# Substitutions in a nanobody against RimI

The target is the bacterial ribosomal protein S18 acetylase RimI.

Target sequence: MNIRLATDLDFDDVWKIFSEVIKIGDTYVFYPNTTKEDFKRHWFAYYMKTFVIEADGEILGTYIIKPNQIDLGNHIANCSYMVSPNAQGKGIGRKLCEHSLEVAKKDNFEAIQFNIVVSTNVGAVELWKKYGFEIIGITPKGFRHSKLGLVDTYIMYKDLKN

Starting nanobody, numbered sequentially: QVQLVETGGGSVQAGDSLTLSCAASERAFGLFAMGWYRQVPGKEREPVAALWIGSRFRNYADSVEGRFTISRDNAKNTMYLRMSSLKPEDTAVYYCAATVLLPGGGEEEYWGQGTQVTVSS

Predicted starting complex, target first:
Amino acid sequence: MNIRLATDLDFDDVWKIFSEVIKIGDTYVFYPNTTKEDFKRHWFAYYMKTFVIEADGEILGTYIIKPNQIDLGNHIANCSYMVSPNAQGKGIGRKLCEHSLEVAKKDNFEAIQFNIVVSTNVGAVELWKKYGFEIIGITPKGFRHSKLGLVDTYIMYKDLKN
Amino acid sequence: QVQLVETGGGSVQAGDSLTLSCAASERAFGLFAMGWYRQVPGKEREPVAALWIGSRFRNYADSVEGRFTISRDNAKNTMYLRMSSLKPEDTAVYYCAATVLLPGGGEEEYWGQGTQVTVSS
Repeated sequence: MNIRLATDLDFDDVWKIFSEVIKIGDTYVFYPNTTKEDFKRHWFAYYMKTFVIEADGEILGTYIIKPNQIDLGNHIANCSYMVSPNAQGKGIGRKLCEHSLEVAKKDNFEAIQFNIVVSTNVGAVELWKKYGFEIIGITPKGFRHSKLGLVDTYIMYKDLKN
Repeated sequence: QVQLVETGGGSVQAGDSLTLSCAASERAFGLFAMGWYRQVPGKEREPVAALWIGSRFRNYADSVEGRFTISRDNAKNTMYLRMSSLKPEDTAVYYCAATVLLPGGGEEEYWGQGTQVTVSS
């Protein structure tokens, strides 16, 4: 498996993963009818880095990294990750997380913060805890889950300098 | 309105260096990113390099990483692109861009007029 920067040639494959994930409606805030154009602005903006993980010519997952906030808050990175529903159980989420820690350190970020983690996504929460992310806040009823109704979201944070 | 003016383009030989400048007329409230795009006639423009204002975070296209360096002088409101080890494939019109966050949560982009870079074999 290989993790590399995305190019424009990867867009349709990454879009396919995104469109499948948002149809499920249990991990991301985007409406199921989000357009390709809107997604491109959110995931392929020129001022962020977009990575893909591939095997045998197939894109299995992706993540983005950018500063979390403007100006005085830009020393903290923000990351978002997607794994193809067809690539579950292959350690893709783990590999993307490990790679993002290395990139964030190389780019001199002090920390990584996840602003919205759906509390019912137990697999992701446990994965990020394993890599030293801590829950530093809870937004009550922060997400409209497709099956469960309103559920909490977490703010998760990892210091990279300790 | 922010106006962006590119300078520093020209004709050079393969292996040479050039530095492009992008002067902004003023620093816009909400300005958070600036970058360079390039366009070969008949093709879509493509991103080349970008920075976040006040951050060491940088993004480079794979084709230029290790050869190009983006930087900004905040006092002069000027962004630079230092291009080293130039190749004929780098021949294009180079545009600078700036991105501003709007109070309502949207974004607005500003563009310069472009400057030609030509790299001969």

All structures and binding effects here are model predictions, and experiments might show otherwise.

## Trial 1: R56M/T99L

Binder R56, in CDR2, grazes target N108, while T99, in CDR3, hydrogen-bonds to target Y46 and rests against Y47. The predicted call for R56M/T99L is that binding is sharply down. The variant has no reliable pose. Leucine lacks threonine's hydrogen-bonding hydroxyl, a plausible cost, though neither substitution is isolated.

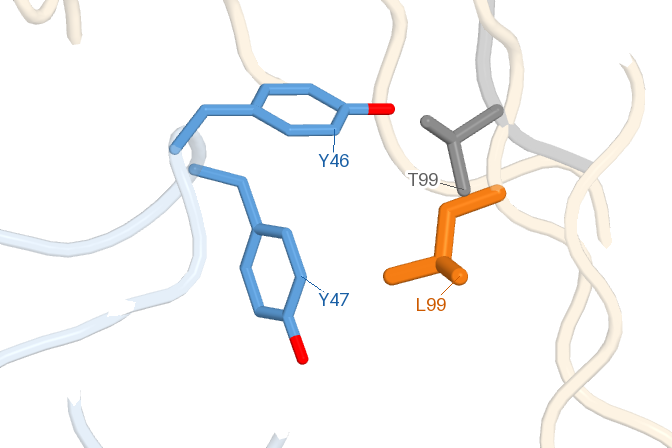
T99L beside target Y46 and Y47, with the old side chain gray, the new one orange and target residues blue. Dashes in these pictures mark polar contacts in a single prediction; the discussion ignores those that don't recur across predictions.

## Trial 2: I53Q/F57H

In CDR2, the backbone of I53 hydrogen-bonds to target N74, and F57 nestles among target M48, K49, P67, D107 and F109. As a result of I53Q/F57H, computed affinity decreases steeply. No dependable complex emerges. Histidine may be too polar for this partly hydrophobic site, but I53Q could also contribute.

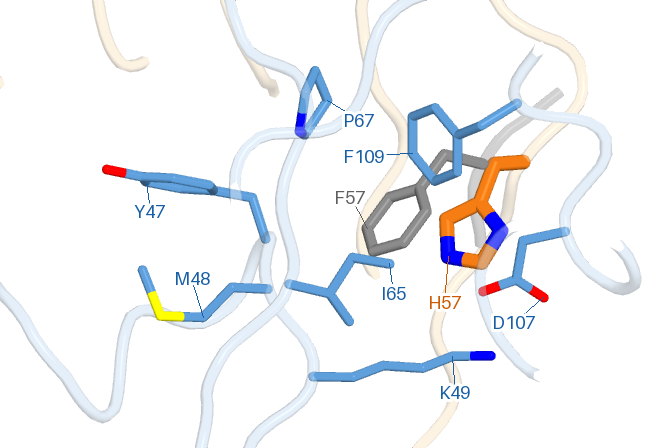
F57H among target M48, K49, P67, D107 and F109.

## Trial 3: S55D

CDR2 residue S55 lies against target N74. The S55D variant is predicted to leave this binder far less able to bind the target. Its placement is uncertain. A carboxylate is costly to strip of water, which may make it unsuitable where a small, neutral serine fits.

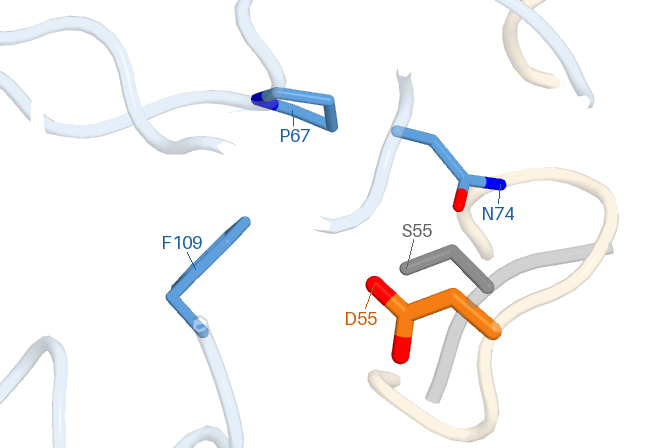
S55D near target P67, N74 and F109.

## Trial 4: N59W/A97F

N59, in CDR2, hydrogen-bonds to the backbone of target Y46 and M48 and touches K49; A97, in CDR3, just reaches Y46. Engineered into the parent sequence, N59W/A97F greatly loosens modelled binding. No convincing pose remains. The loss of asparagine's amide and crowding by either new ring are possible causes.

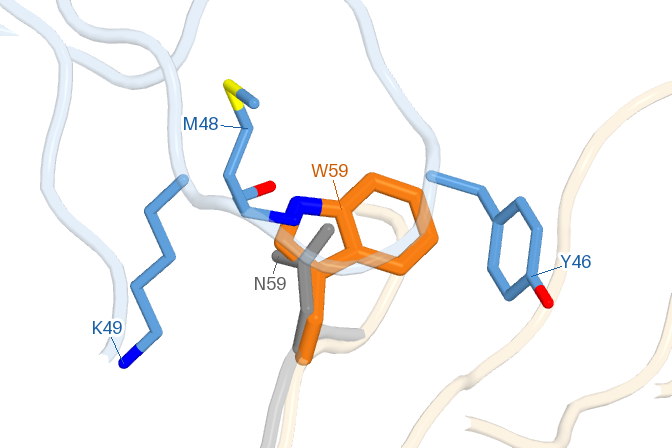
N59W, laid onto the parent's pose, with target Y46, M48 and K49.

## Trial 5: G35W

G35, in CDR1, makes marginal contact with target Y46. Introducing G35W is expected to lower binding drastically. The variant cannot be placed with confidence. Having no side chain, glycine probably leaves room for the target's tyrosine that tryptophan would fill.

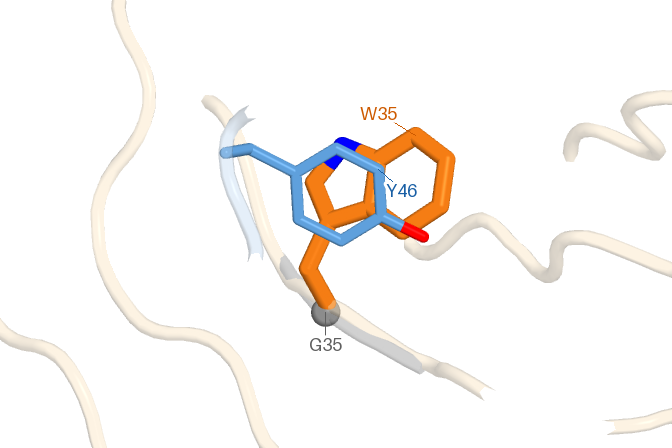
G35W, laid onto the parent's pose, beside target Y46.

## Trial 6: F32Y/F57Y

F32, in CDR1, leans on target Y47 and I70, and F57 occupies the site around target P67 and F109. Set against the parent sequence, F32Y/F57Y falls far short in predicted binding. Its pose is unresolved. Each ring gains only a hydroxyl, suggesting that at least one site poorly tolerates extra length or polarity.

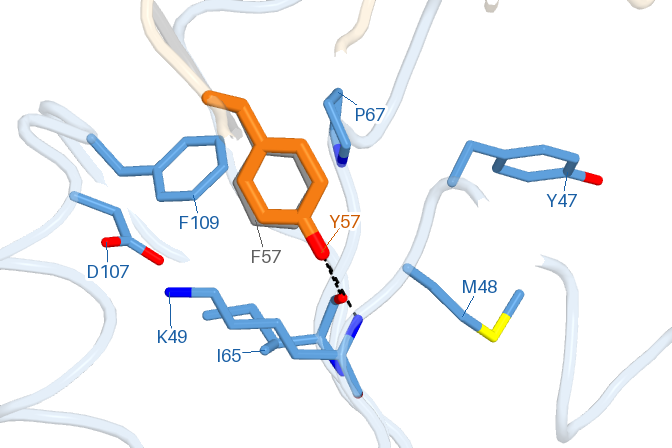
F57Y among target M48, K49, P67, D107 and F109.

## Trial 7: F32V/F57Y

The same binder rings change: F32 beside target Y47 and I70, and F57 beside P67 and F109. For F32V/F57Y, the computed call is that binding is far down. Again there is no trustworthy pose. The shared F57Y could explain both results, although both variants also lose F32.

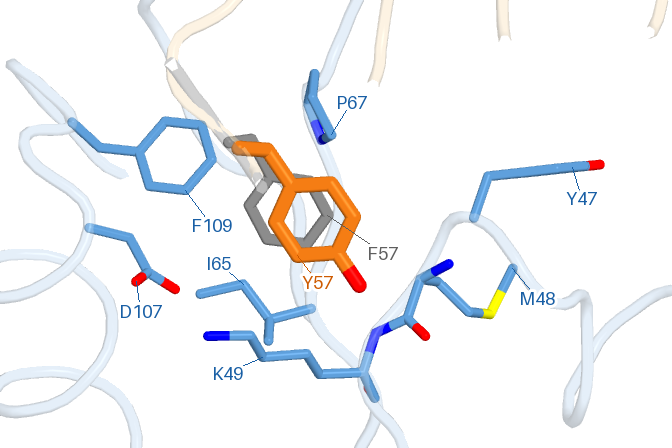
F57Y, laid onto the parent's pose, near target K49, P67 and F109.

## Trial 8: W52Y/I53Y

W52, in CDR2, hydrogen-bonds to the backbone of target Y47 and contacts Y47, P67 and I70; neighbouring I53 bonds through its backbone to target N74. With W52Y/I53Y, predicted affinity decreases greatly. No clear binding mode appears. Tyrosine probably cannot match the indole's breadth and hydrogen-bond geometry, though I53Y may share responsibility.

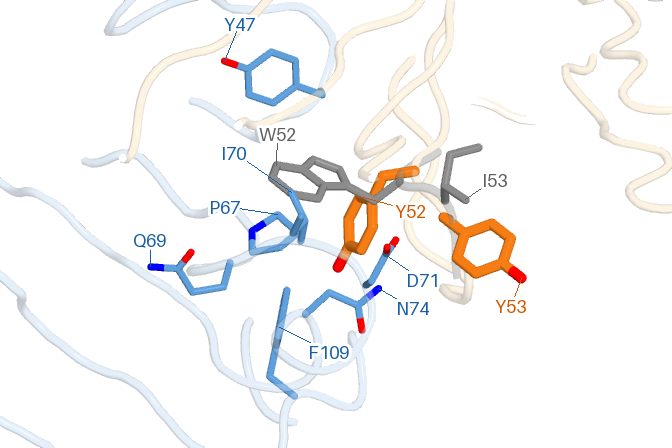
W52Y/I53Y near target Y47, P67, I70 and N74.

## Trial 9: F32I/A50N

Binder F32 covers target Y47 and I70, while A50, in CDR2, sits against target Y46. The F32I/A50N variant is predicted to be much less able to bind. Its orientation is undetermined. Isoleucine gives up a flat aromatic face, and asparagine brings polar bulk beside the target's ring; either could matter.

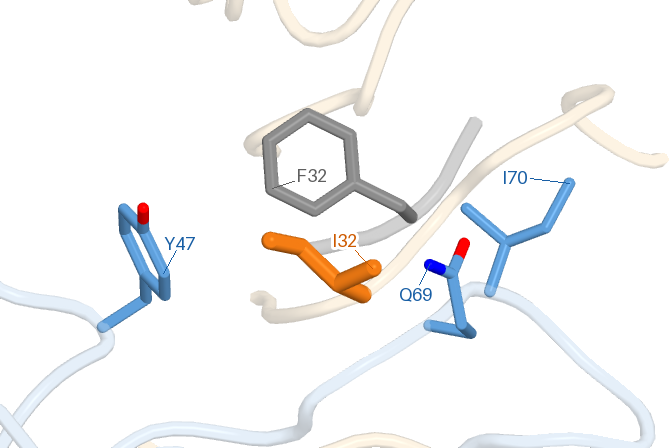
F32I with target Y47, Q69 and I70.

## Trial 10: M34V/E107Y

M34, in CDR1, brushes target Y46, and E107, in CDR3, hydrogen-bonds to target Y47. Built into the parent sequence, M34V/E107Y is expected to loosen binding severely. No credible complex results. Removing the carboxylate may cost that bond, while valine could disturb the nanobody's core.

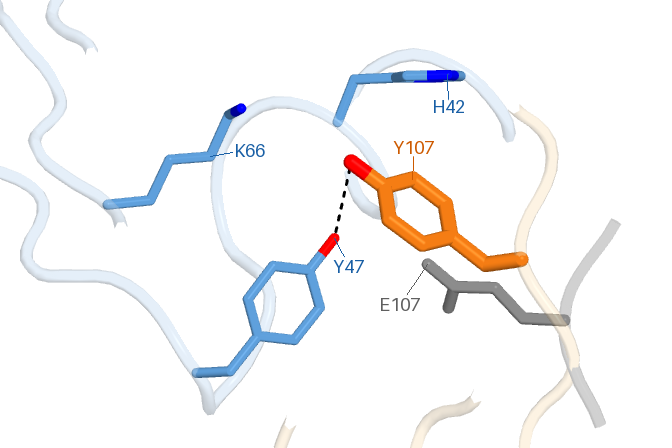
E107Y near target H42, Y47 and K66.

## Trial 11: G35T/E109Y

G35 and CDR3 residue E109 each lie at the fringe of target Y46. Introducing G35T/E109Y lowers modelled binding substantially. The variant finds no well-defined pose. As with G35W, a side chain at binder position 35 may crowd the tyrosine, but E109Y's part is unknown.

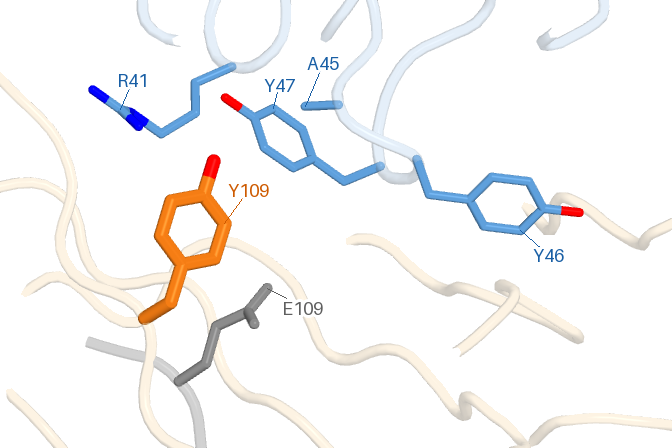
E109Y near target R41, A45, Y46 and Y47.

## Trial 12: R56G

Binder R56 has only a glancing contact with target N108. In predicted binding, R56G underperforms the parent sequence by a wide margin. Its position on the target is unclear. So faint a contact hardly explains this; glycine may instead make CDR2 too flexible.

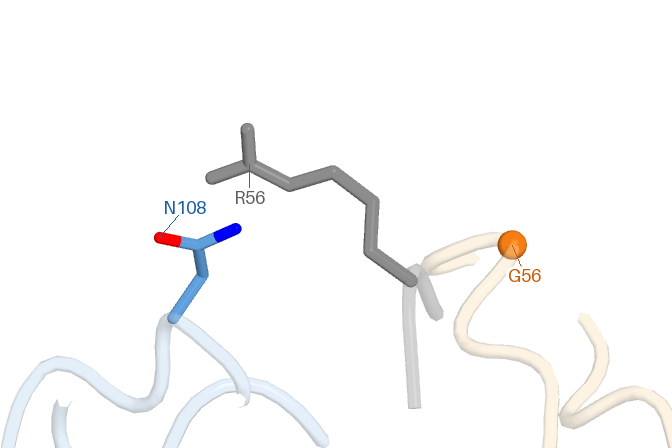
R56G beside target N108.

## Trial 13: G106E

G106, in CDR3, has no persistent contact with the target. The predicted call for G106E is that binding is strongly up, and this variant becomes the parent sequence. E106 makes no lasting contact either, so its contacts do not explain the gain. Replacing one of several consecutive glycines may steady the loop.

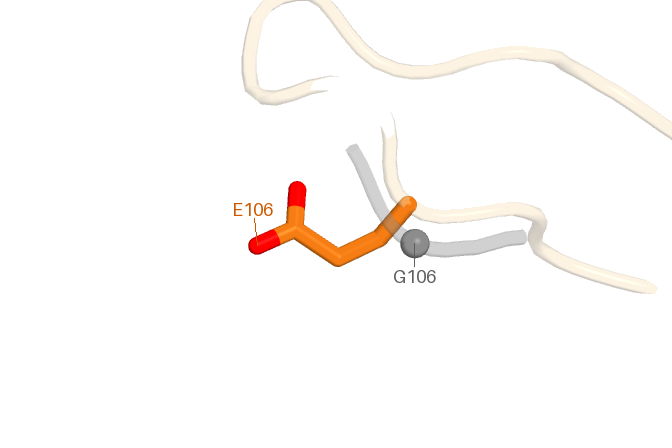
G106E, with no target residue close enough to be drawn.

## Trial 14: F57E

In the new parent, F57 touches target K66 as well as M48, K49, P67, D107 and F109. As a result of F57E, computed affinity drops steeply. No reliable pose survives. This substitution isolates position 57: despite the target's lysines, the site appears to want a nonpolar ring, consistent with the histidine and tyrosine variants. Target D107 may also repel glutamate.

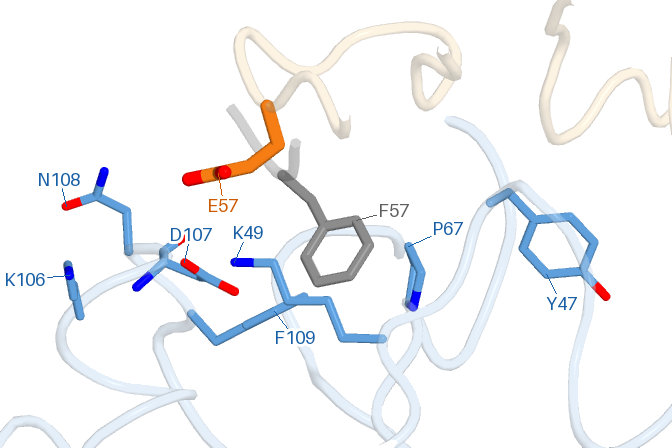
F57E among target K49, P67, D107 and F109.

## Trial 15: W52Y/L101W

W52 bonds to the backbone of target Y47 and lies against Y47, K66, P67 and I70; L101, in CDR3, also meets I70. The W52Y/L101W variant is expected to leave the binder far less able to bind. W101 retains the I70 contact. Y52 keeps Y47 and P67 and reaches N74, but loses K66, I70 and the hydrogen bond. These losses suggest that the indole matters, although W52Y is never tested alone.

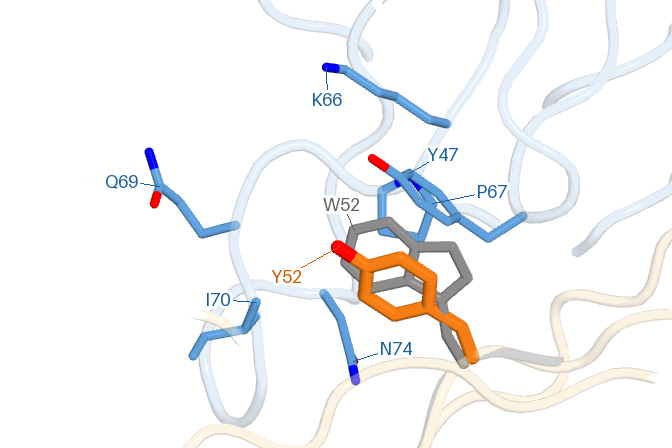
W52Y with target Y47, K66, P67, I70 and N74.

## Trial 16: R56P/G104S

R56 now rests against target N108, while G104, in CDR3, has no regular target partner. Engineered into the parent sequence, R56P/G104S tightens predicted binding, and both substitutions are kept. Neither new residue holds a steady contact, so the arginine's touch on N108 appears dispensable. Proline may stiffen CDR2, the reverse of R56G, or serine may restrain CDR3; their effects cannot be separated.

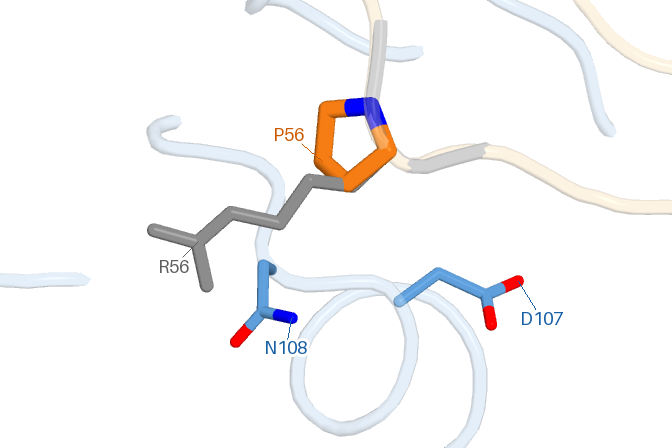
R56P near target D107 and N108.

## The resulting design

The best design carries R56P/G104S/G106E and is predicted to bind far better than the start, with a confidently modelled interface.

Final sequence: QVQLVETGGGSVQAGDSLTLSCAASERAFGLFAMGWYRQVPGKEREPVAALWIGSPFRNYADSVEGRFTISRDNAKNTMYLRMSSLKPEDTAVYYCAATVLLPSGEEEEYWGQGTQVTVSS

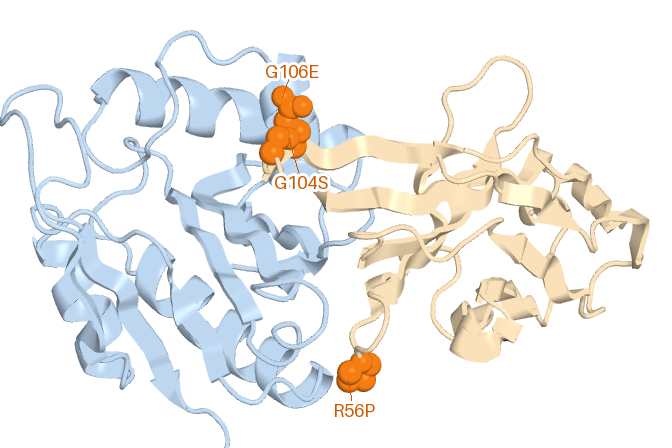
The final complex, with the target pale blue, the binder pale orange and side chains that differ from the start as orange spheres.

## What RimI wants from a binder

The predictions favor a close fit around target Y46 and Y47. Binder A33, Y37 and A50 enclose these rings, T99 and E107 supply polar side chains for hydrogen bonds, and G35 seems to leave necessary space. The amide of N59 bonds to the adjoining target backbone.

Aromatic residues carry much of the remaining interface: F32 against target Y47 and I70, W52 across Y47, K66, P67 and I70, and F57 in the site by P67 and F109. At the edges, the backbone of I53 and the small, neutral S55 meet target N74, L101 touches I70, and R27 forms a salt bridge with target D71.

The predictions argue against bulk at binder position 35, an acidic side chain at 55 or 57, and glycine at 56; evidence for the other contacts is less direct, coming from paired substitutions or the modelled structure alone. They favor preserving the contacting side chains and adjusting loop positions that need not touch the target, where reduced flexibility is a plausible but unproven benefit.